The target was an ACT domain-containing protein from Oscillibacter sp., possibly just one domain of it. The site lay near the C-terminus of the chain, where a helix and a neighboring strand formed a hydrophobic patch bordered by charges. The binder was a nanobody, numbered here sequentially rather than by an antibody scheme. All structures and outcomes were computed, so every statement about binding is a prediction.

Target: MVQPFNNMRSGRIITFYSLLKDKPGVLSTVLSLFAASGANILTINQSIPTNGCAAVTISAETSDMTVALDEMVERIISEREIIKFEILAG

Starting nanobody: QVQLQESGGGLVQAGGSLRLSCAVSGSSVRIKPADWYRQAPGKQRELVASLRSGGSTNYADSVKGRFTITRDNAKNTVYLQMNSLKPEDTAVYYCHAFLQLGADSYEYEAYWGQGTQVTVSS

The predicted pose of the binder on its target:
Amino acid sequence: MVQPFNNMRSGRIITFYSLLKDKPGVLSTVLSLFAASGANILTINQSIPTNGCAAVTISAETSDMTVALDEMVERIISEREIIKFEILAG
Amino acid sequence: QVQLQESGGGLVQAGGSLRLSCAVSGSSVRIKPADWYRQAPGKQRELVASLRSGGSTNYADSVKGRFTITRDNAKNTVYLQMNSLKPEDTAVYYCHAFLQLGADSYEYEAYWGQGTQVTVSS
Repeated sequence: MVQPFNNMRSGRIITFYSLLKDKPGVLSTVLSLFAASGANILTINQSIPTNGCAAVTISAETSDMTVALDEMVERIISEREIIKFEILAG
Repeated sequence: QVQLQESGGGLVQAGGSLRLSCAVSGSSVRIKPADWYRQAPGKQRELVASLRSGGSTNYADSVKGRFTITRDNAKNTVYLQMNSLKPEDTAVYYCHAFLQLGADSYEYEAYWGQGTQVTVSS
């Protein structure tokens, strides 16, 4: 058979936006929370810091997460060095 | 527009009690983790009490056993009950909270209140 092509993706990829204080260790803390939740980080893009804050966009494979997405979000927004956090549509 | 507003501050005698409130405007906005900070004249702002979304609490050693942070989800309000007040507790108290900016949204942002003065006289 045949022909539709298999989808090359292995699960659900979600893009997250965060605005972080531009301080040592803040990004590392966020990435650790993704990893501890079982999210497989695919890309990390950080903008040039403005007014002591940096925007970071993270794409992660979420299909094998060990906690619910809501729980990962709760862990992230409990960090005081994070200013804004959002799941981008898509 | 979204705002956090503290209330309940004032002048109280040592040994007395006060309850601070931190309320959010906006019918579709929800308080998630929240903290109380205080800043005395000439000092750095310090964390006093924290409440995580799951309900766990943490307190500075200087207030442990005397202060209690709680949340009333129906009123979208966080409280700080302050008992056995001491002159050393005199400060401006600030609410800090992460707010969910819409029902069922995944958009979250941190806000500070404007502060409320607590003065404990001996």

Below, residues numbered 69 to 89 belong to the target and all others to the nanobody. In the starting model, CDR3 paired with the target's strand through backbone hydrogen bonds to I83, F85 and I87, while CDR1 and CDR2 met the helix around E74 and I77. Each variant was made from the parent sequence, the best design up to that point.

The first variant was S53Q/Y108F. S53 in CDR2 had hydrogen-bonded to E74, and Y108 in CDR3 had rested on V73, I77 and F85. In the prediction, it came out level with the parent. Q53 touched E74 without the hydrogen bond, and F108 kept the tyrosine's contacts, suggesting that the hydroxyl was dispensable.

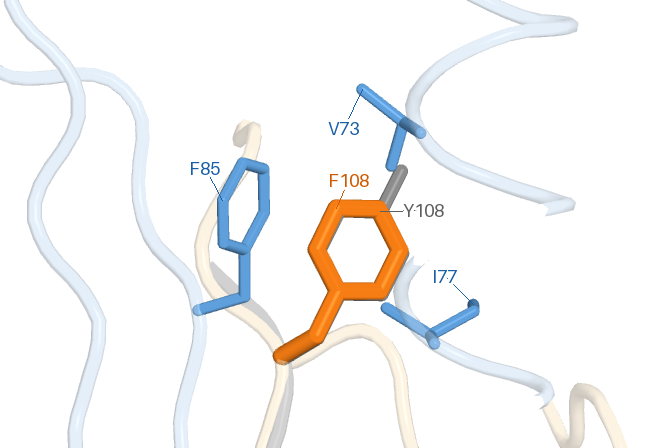
Y108F beside V73, I77 and F85, with the old side chain gray, the new one orange and target residues blue. The close-ups each come from a single predicted structure, whose polar contacts are dashed; the discussion ignores those that don't recur across predictions.

In D35E/F98W/Y106W, D35 in CDR1 had formed a salt bridge with R80. In CDR3, F98 had covered I77 and I82 through K84, and Y106 had contacted D70 and I87. Modelled binding persisted essentially unchanged. E35 let go of R80 and W106 lost the D70 hydrogen bond, but W98 reached F85 and the I77 backbone, and W106 reached V73. Gains and losses may have cancelled.

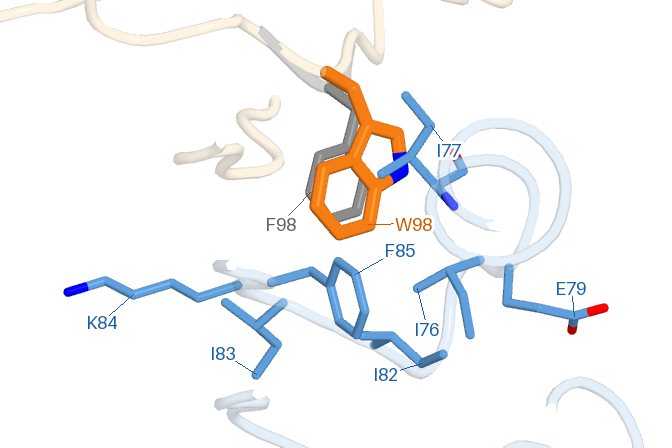
F98W with I77 and I82 through F85.

P33Y/E109K changed a CDR1 proline lying against I77 and S78 and a CDR3 glutamate touching K84. As I read the prediction, this was a loss for binding. Both new residues kept the same partners, so the contacts offered no explanation, though a lysine beside K84 could be electrostatically unfavorable.

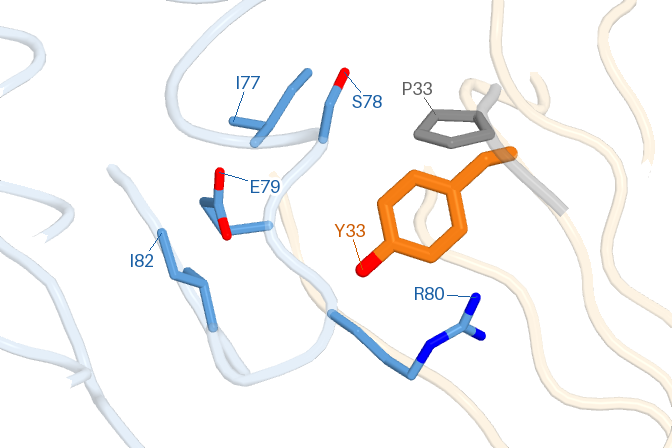
P33Y near I77, S78 and R80.

D35P/R52Y/F98L replaced the partner of R80, a CDR2 arginine touching S78, and the ring over I77. It came out far behind the parent computationally, with no reliable binding geometry. Proline cannot form a salt bridge and might distort the backbone, but any of the mutations could have contributed.

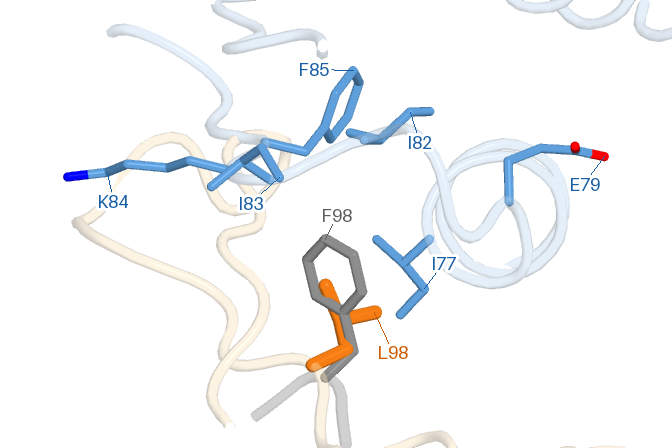
F98L near I77, I82 and I83, overlaid on the parent's pose.

D35Y/Y108K altered the same salt bridge and the ring on V73, I77 and F85. Predicted binding weakened drastically, and the nanobody could not be placed with certainty. A charge on that hydrophobic patch was plausibly costly, as was removing the acid beside R80.

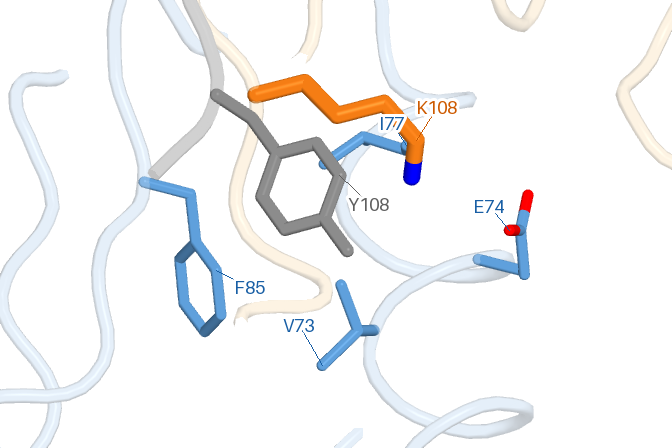
Y108K against V73, I77 and F85, superposed on the parent's pose.

In K32R/P33V/F98L, K32 in CDR1 had paired with E74 and leaned on I77, a residue that P33 and F98 also touched. I read this as a predicted gain, and it became the parent sequence. R32 kept the lysine's contacts, V33 only grazed the helix, and L98 touched just I77. Y106 picked up L69, while E107 lost its salt bridge to K84. Smaller packing may have let CDR3 settle differently, but no single mutation could be credited.

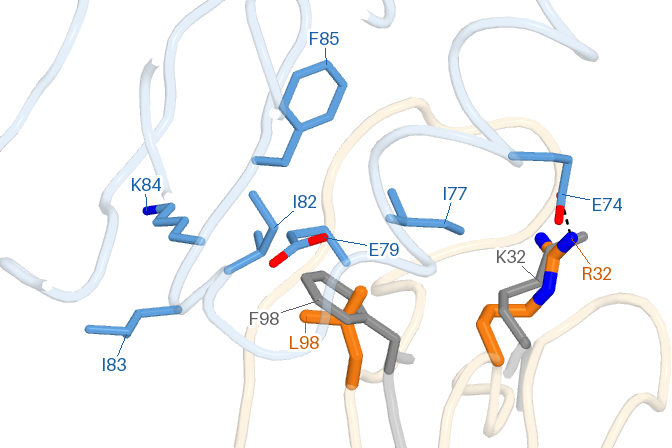
K32R and F98L around E74, I77 and I82.

R32K/Y108I restored lysine opposite E74 and replaced the ring on V73, I77 and F85. It fell far behind the new parent in the prediction and yielded no trustworthy complex. Since lysine had paired with E74 before, I suspected the isoleucine, which is hydrophobic but shorter and branched.

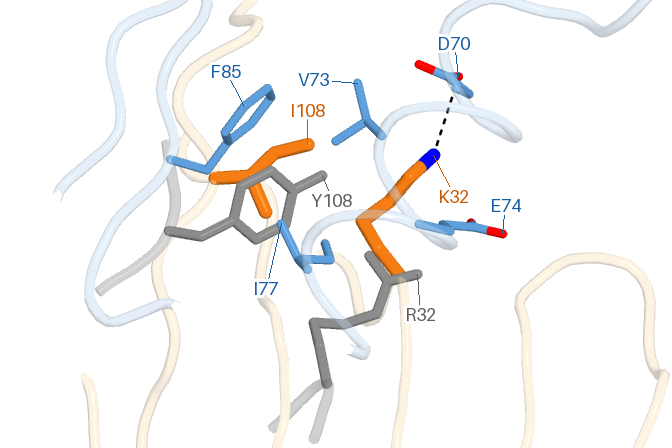
R32K and Y108I with V73, E74, I77 and F85.

R52V/Y106E/Y108N removed an arginine that now hydrogen-bonded to the S78 backbone, along with both tyrosines spanning the helix and strand. Modelled binding deteriorated severely, leaving the orientation uncertain. Polar replacements probably covered the hydrophobic surface poorly, and E106 would have put an acid near D70.

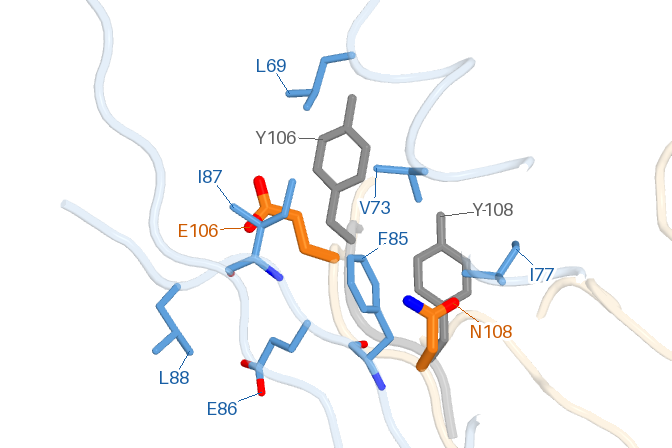
Y106E and Y108N near L69, V73, F85 and I87, laid onto the parent's pose.

R32L/D35E/L98V changed the partner of E74, an aspartate now only brushing R80, and the leucine on I77. To my eye, the prediction was a heavy loss. No dependable arrangement emerged. Leucine could not pair with E74, though the shorter V98 or longer E35 might also have mattered.

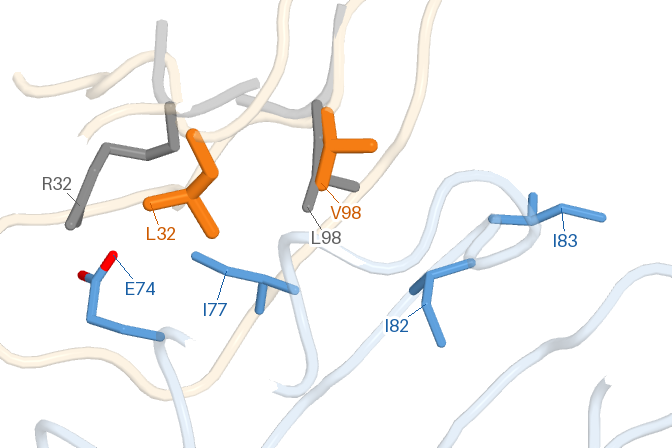
R32L and L98V near E74 and I77, superposed on the parent's pose.

R32F/E109M replaced the same arginine and a glutamate in marginal contact with I83 and K84. It was computed to trail the parent by a wide margin, without a convincing placement. Because E109 had touched so little, the missing charge at 32 seemed the likelier cause.

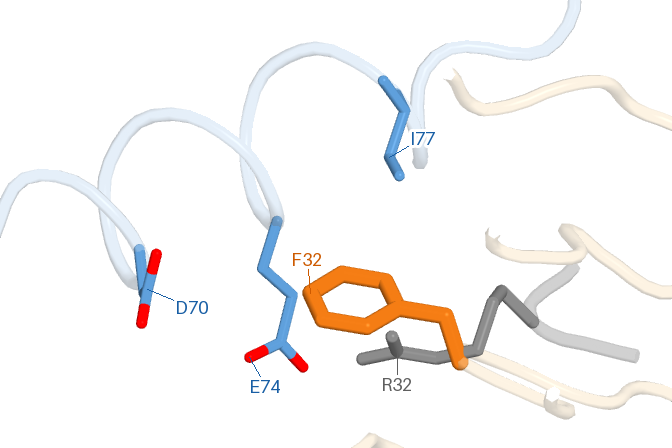
R32F beside D70, E74 and I77.

D35I/S53L/Y108N removed the acid near R80, the hydrogen bond to E74 and the ring on the hydrophobic patch. Expected binding weakened sharply, and the docking was unresolved. This again suggested a need for an aromatic at 108, although the accompanying mutations clouded the inference.

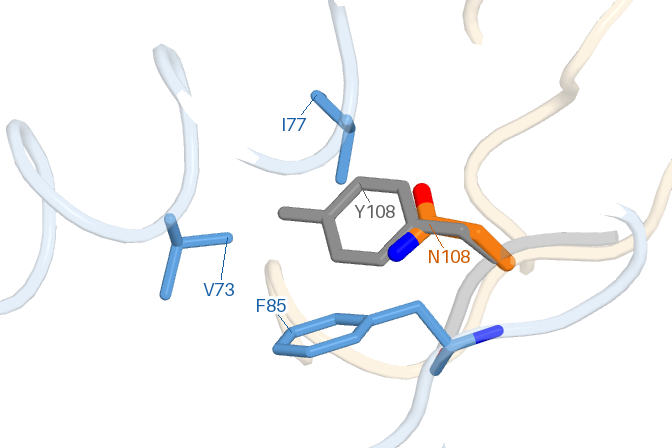
Y108N with V73, I77 and F85, overlaid on the parent's pose.

In V29I/R32K/E107V, V29 in CDR1 had made no stable contact, R32 had paired with E74, and E107 in CDR3 had sat against the like-charged E86. The way I saw it, this was a non-event for predicted binding. I29 stayed off the target, V107 touched E86, and K32 kept the salt bridge. That tolerance for lysine pointed to Y108I as the problem in R32K/Y108I.

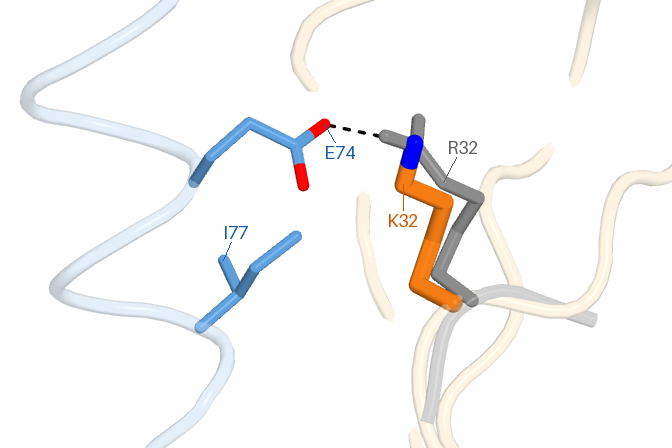
R32K next to E74 and I77.

R32L/R52G removed the arginines contacting E74 and S78. The model put it far behind the parent. L32 still touched I77 but had no salt bridge, and G52 lost the target altogether. Hydrophobic contact at 32 apparently could not make up for those losses.

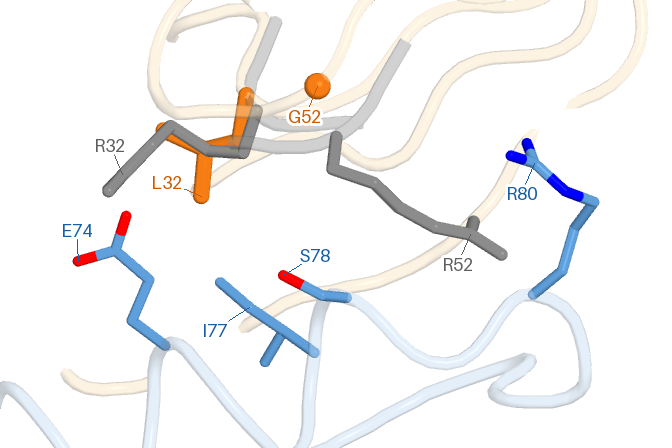
R32L and R52G with E74, I77, S78 and R80.

V33A/E107L changed a valine skimming I77 and S78 and the glutamate beside E86. Predicted binding held steady. A33 withdrew from the target, L107 lay against E86, and S53 gained contact with I77. Neither replaced side chain seemed essential.

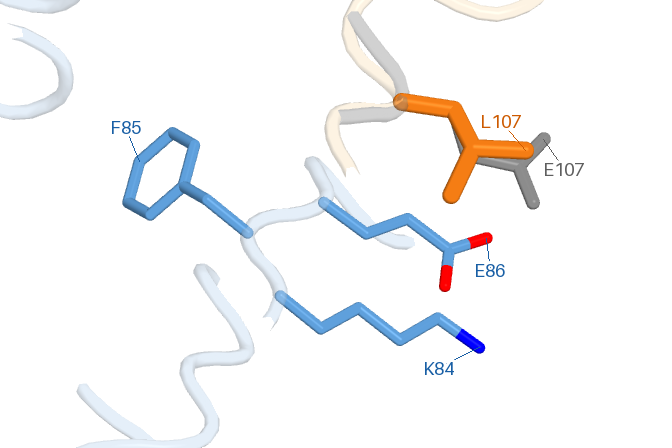
E107L alongside K84, F85 and E86.

S53P/G55D, both in CDR2, replaced the serine hydrogen-bonded to E74 and a glycine with no lasting contact. I counted it a predicted gain, and it became the parent sequence. P53 rested on E74 without the hydrogen bond, and D55 stayed clear of the target. The D35–R80 and E107–K84 salt bridges were present again. Proline may have stiffened the loop, but the local contacts did not explain the gain, and neither mutation was tested alone.

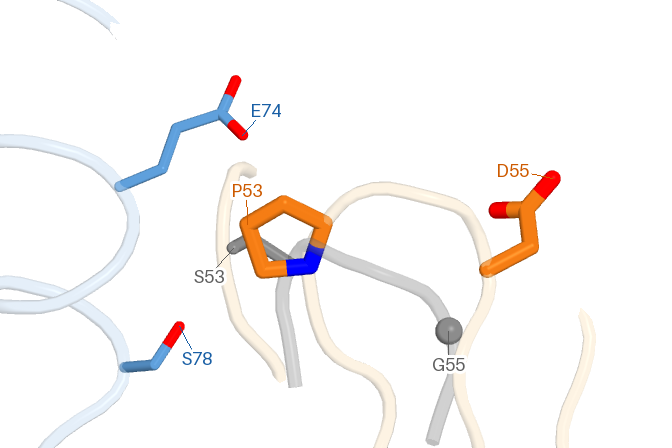
S53P and G55D near E74 and S78.

R32L/Y106R/E107L changed the partners of E74 and K84, plus the tyrosine covering L69, D70, V73 and I87. It came out far behind this parent in the modelling. Both salt bridges disappeared, and R106 held on to I87 but lost the helix. The strand pairing at I87 survived, so the lost side-chain contacts were probably responsible.

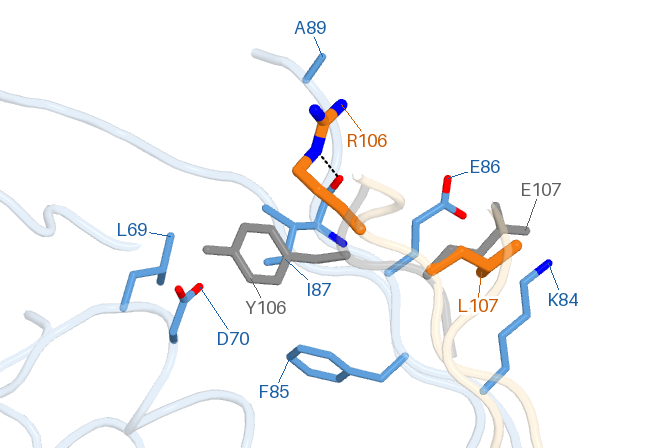
Y106R and E107L with L69, D70, K84, E86 and I87.

D35G/Y106V/E107I removed the acids paired with R80 and K84 and that same tyrosine. Computed binding weakened greatly, and no credible complex formed in the model. Valine was probably too short to span helix and strand, while glycine offered R80 no side chain.

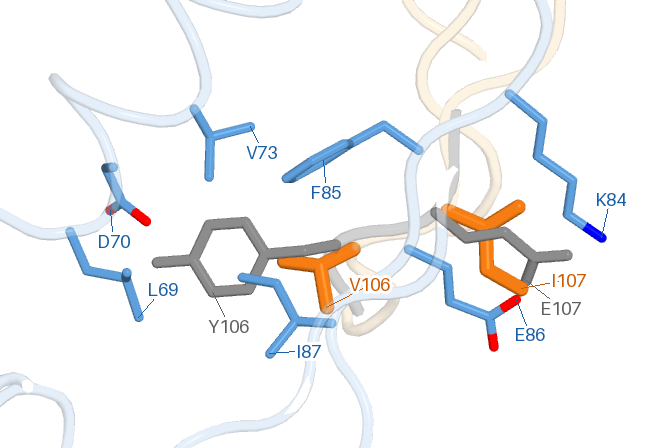
Y106V and E107I near L69, D70, V73, K84 and I87.

V29I/E107L changed the noncontacting valine and the glutamate between K84 and E86. I took it as a non-event for predicted binding. I29 remained out of contact, L107 touched E86, and E109 met K84. Losing the salt bridge may have been offset by relieving repulsion from E86.

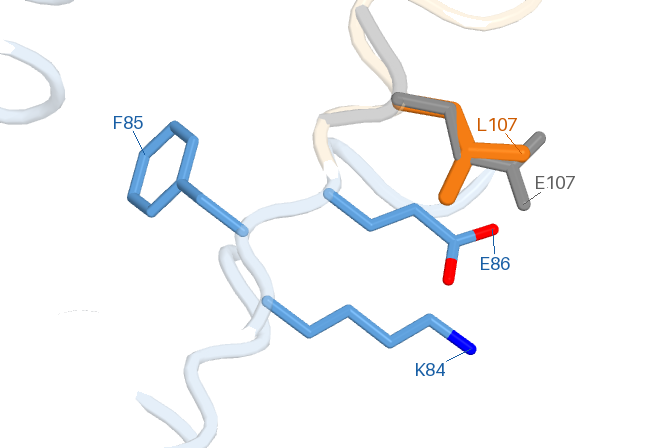
E107L with K84, F85 and E86.

S105I/E107L paired the same glutamate replacement with a change to a CDR3 serine that made no persistent contact. It was predicted to stand level with the parent. I105 did not engage the target and L107 again touched E86, consistent with both positions being permissive.

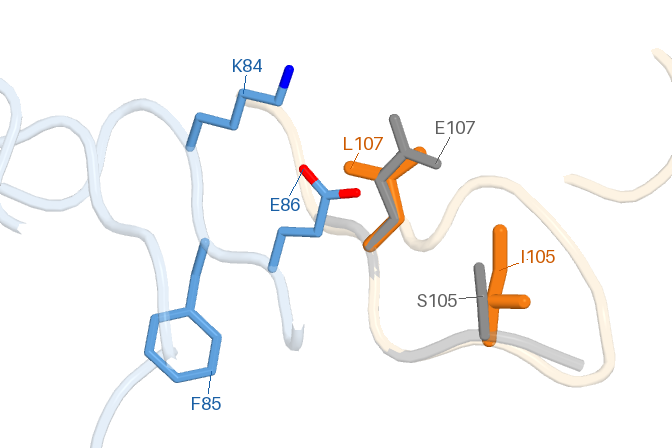
S105I and E107L beside K84, F85 and E86.

The best design overall therefore carried K32R/P33V/S53P/G55D/F98L. It was predicted to bind far better than the start, with moderate confidence in the modelled interface.

Final nanobody: QVQLQESGGGLVQAGGSLRLSCAVSGSSVRIRVADWYRQAPGKQRELVASLRPGDSTNYADSVKGRFTITRDNAKNTVYLQMNSLKPEDTAVYYCHALLQLGADSYEYEAYWGQGTQVTVSS

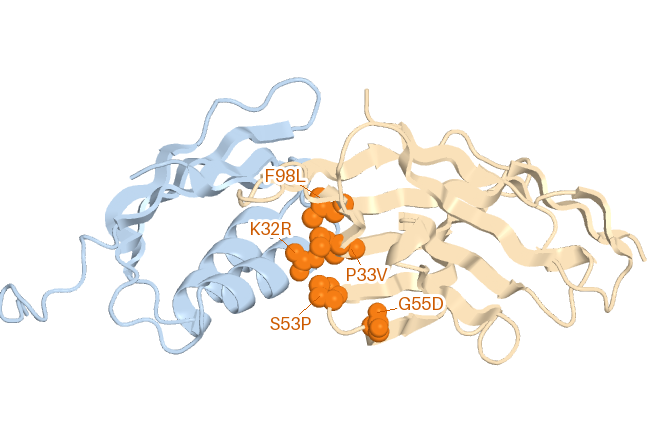
The final complex, with the target pale blue, the nanobody pale orange and side chains differing from the start as orange spheres.

Taken together, the predictions favored a CDR3 paired with the target's strand through the backbones of 106, 108 and 110, with aromatic side chains covering the adjoining hydrophobic patch. Position 108 accepted tyrosine or phenylalanine against V73, I77 and F85, and 106 accepted tyrosine or tryptophan near D70 and I87. They also favored arginine or lysine at 32 for E74, and retaining D35 for R80 and R52 for S78. Leucine sufficed at 98 against I77, and proline at 53 with aspartate at 55 was favored as a pair. Positions 29, 105 and 107 tolerated aliphatic replacements without predicted benefit.

The changes to avoid were a hydrophobic residue at 32, a nonaromatic one at 106 or 108, and loss of the acid at 35 or the arginine at 52. Every such variant had much weaker predicted binding, although each carried other mutations, so these preferences rested on recurring patterns rather than isolated tests.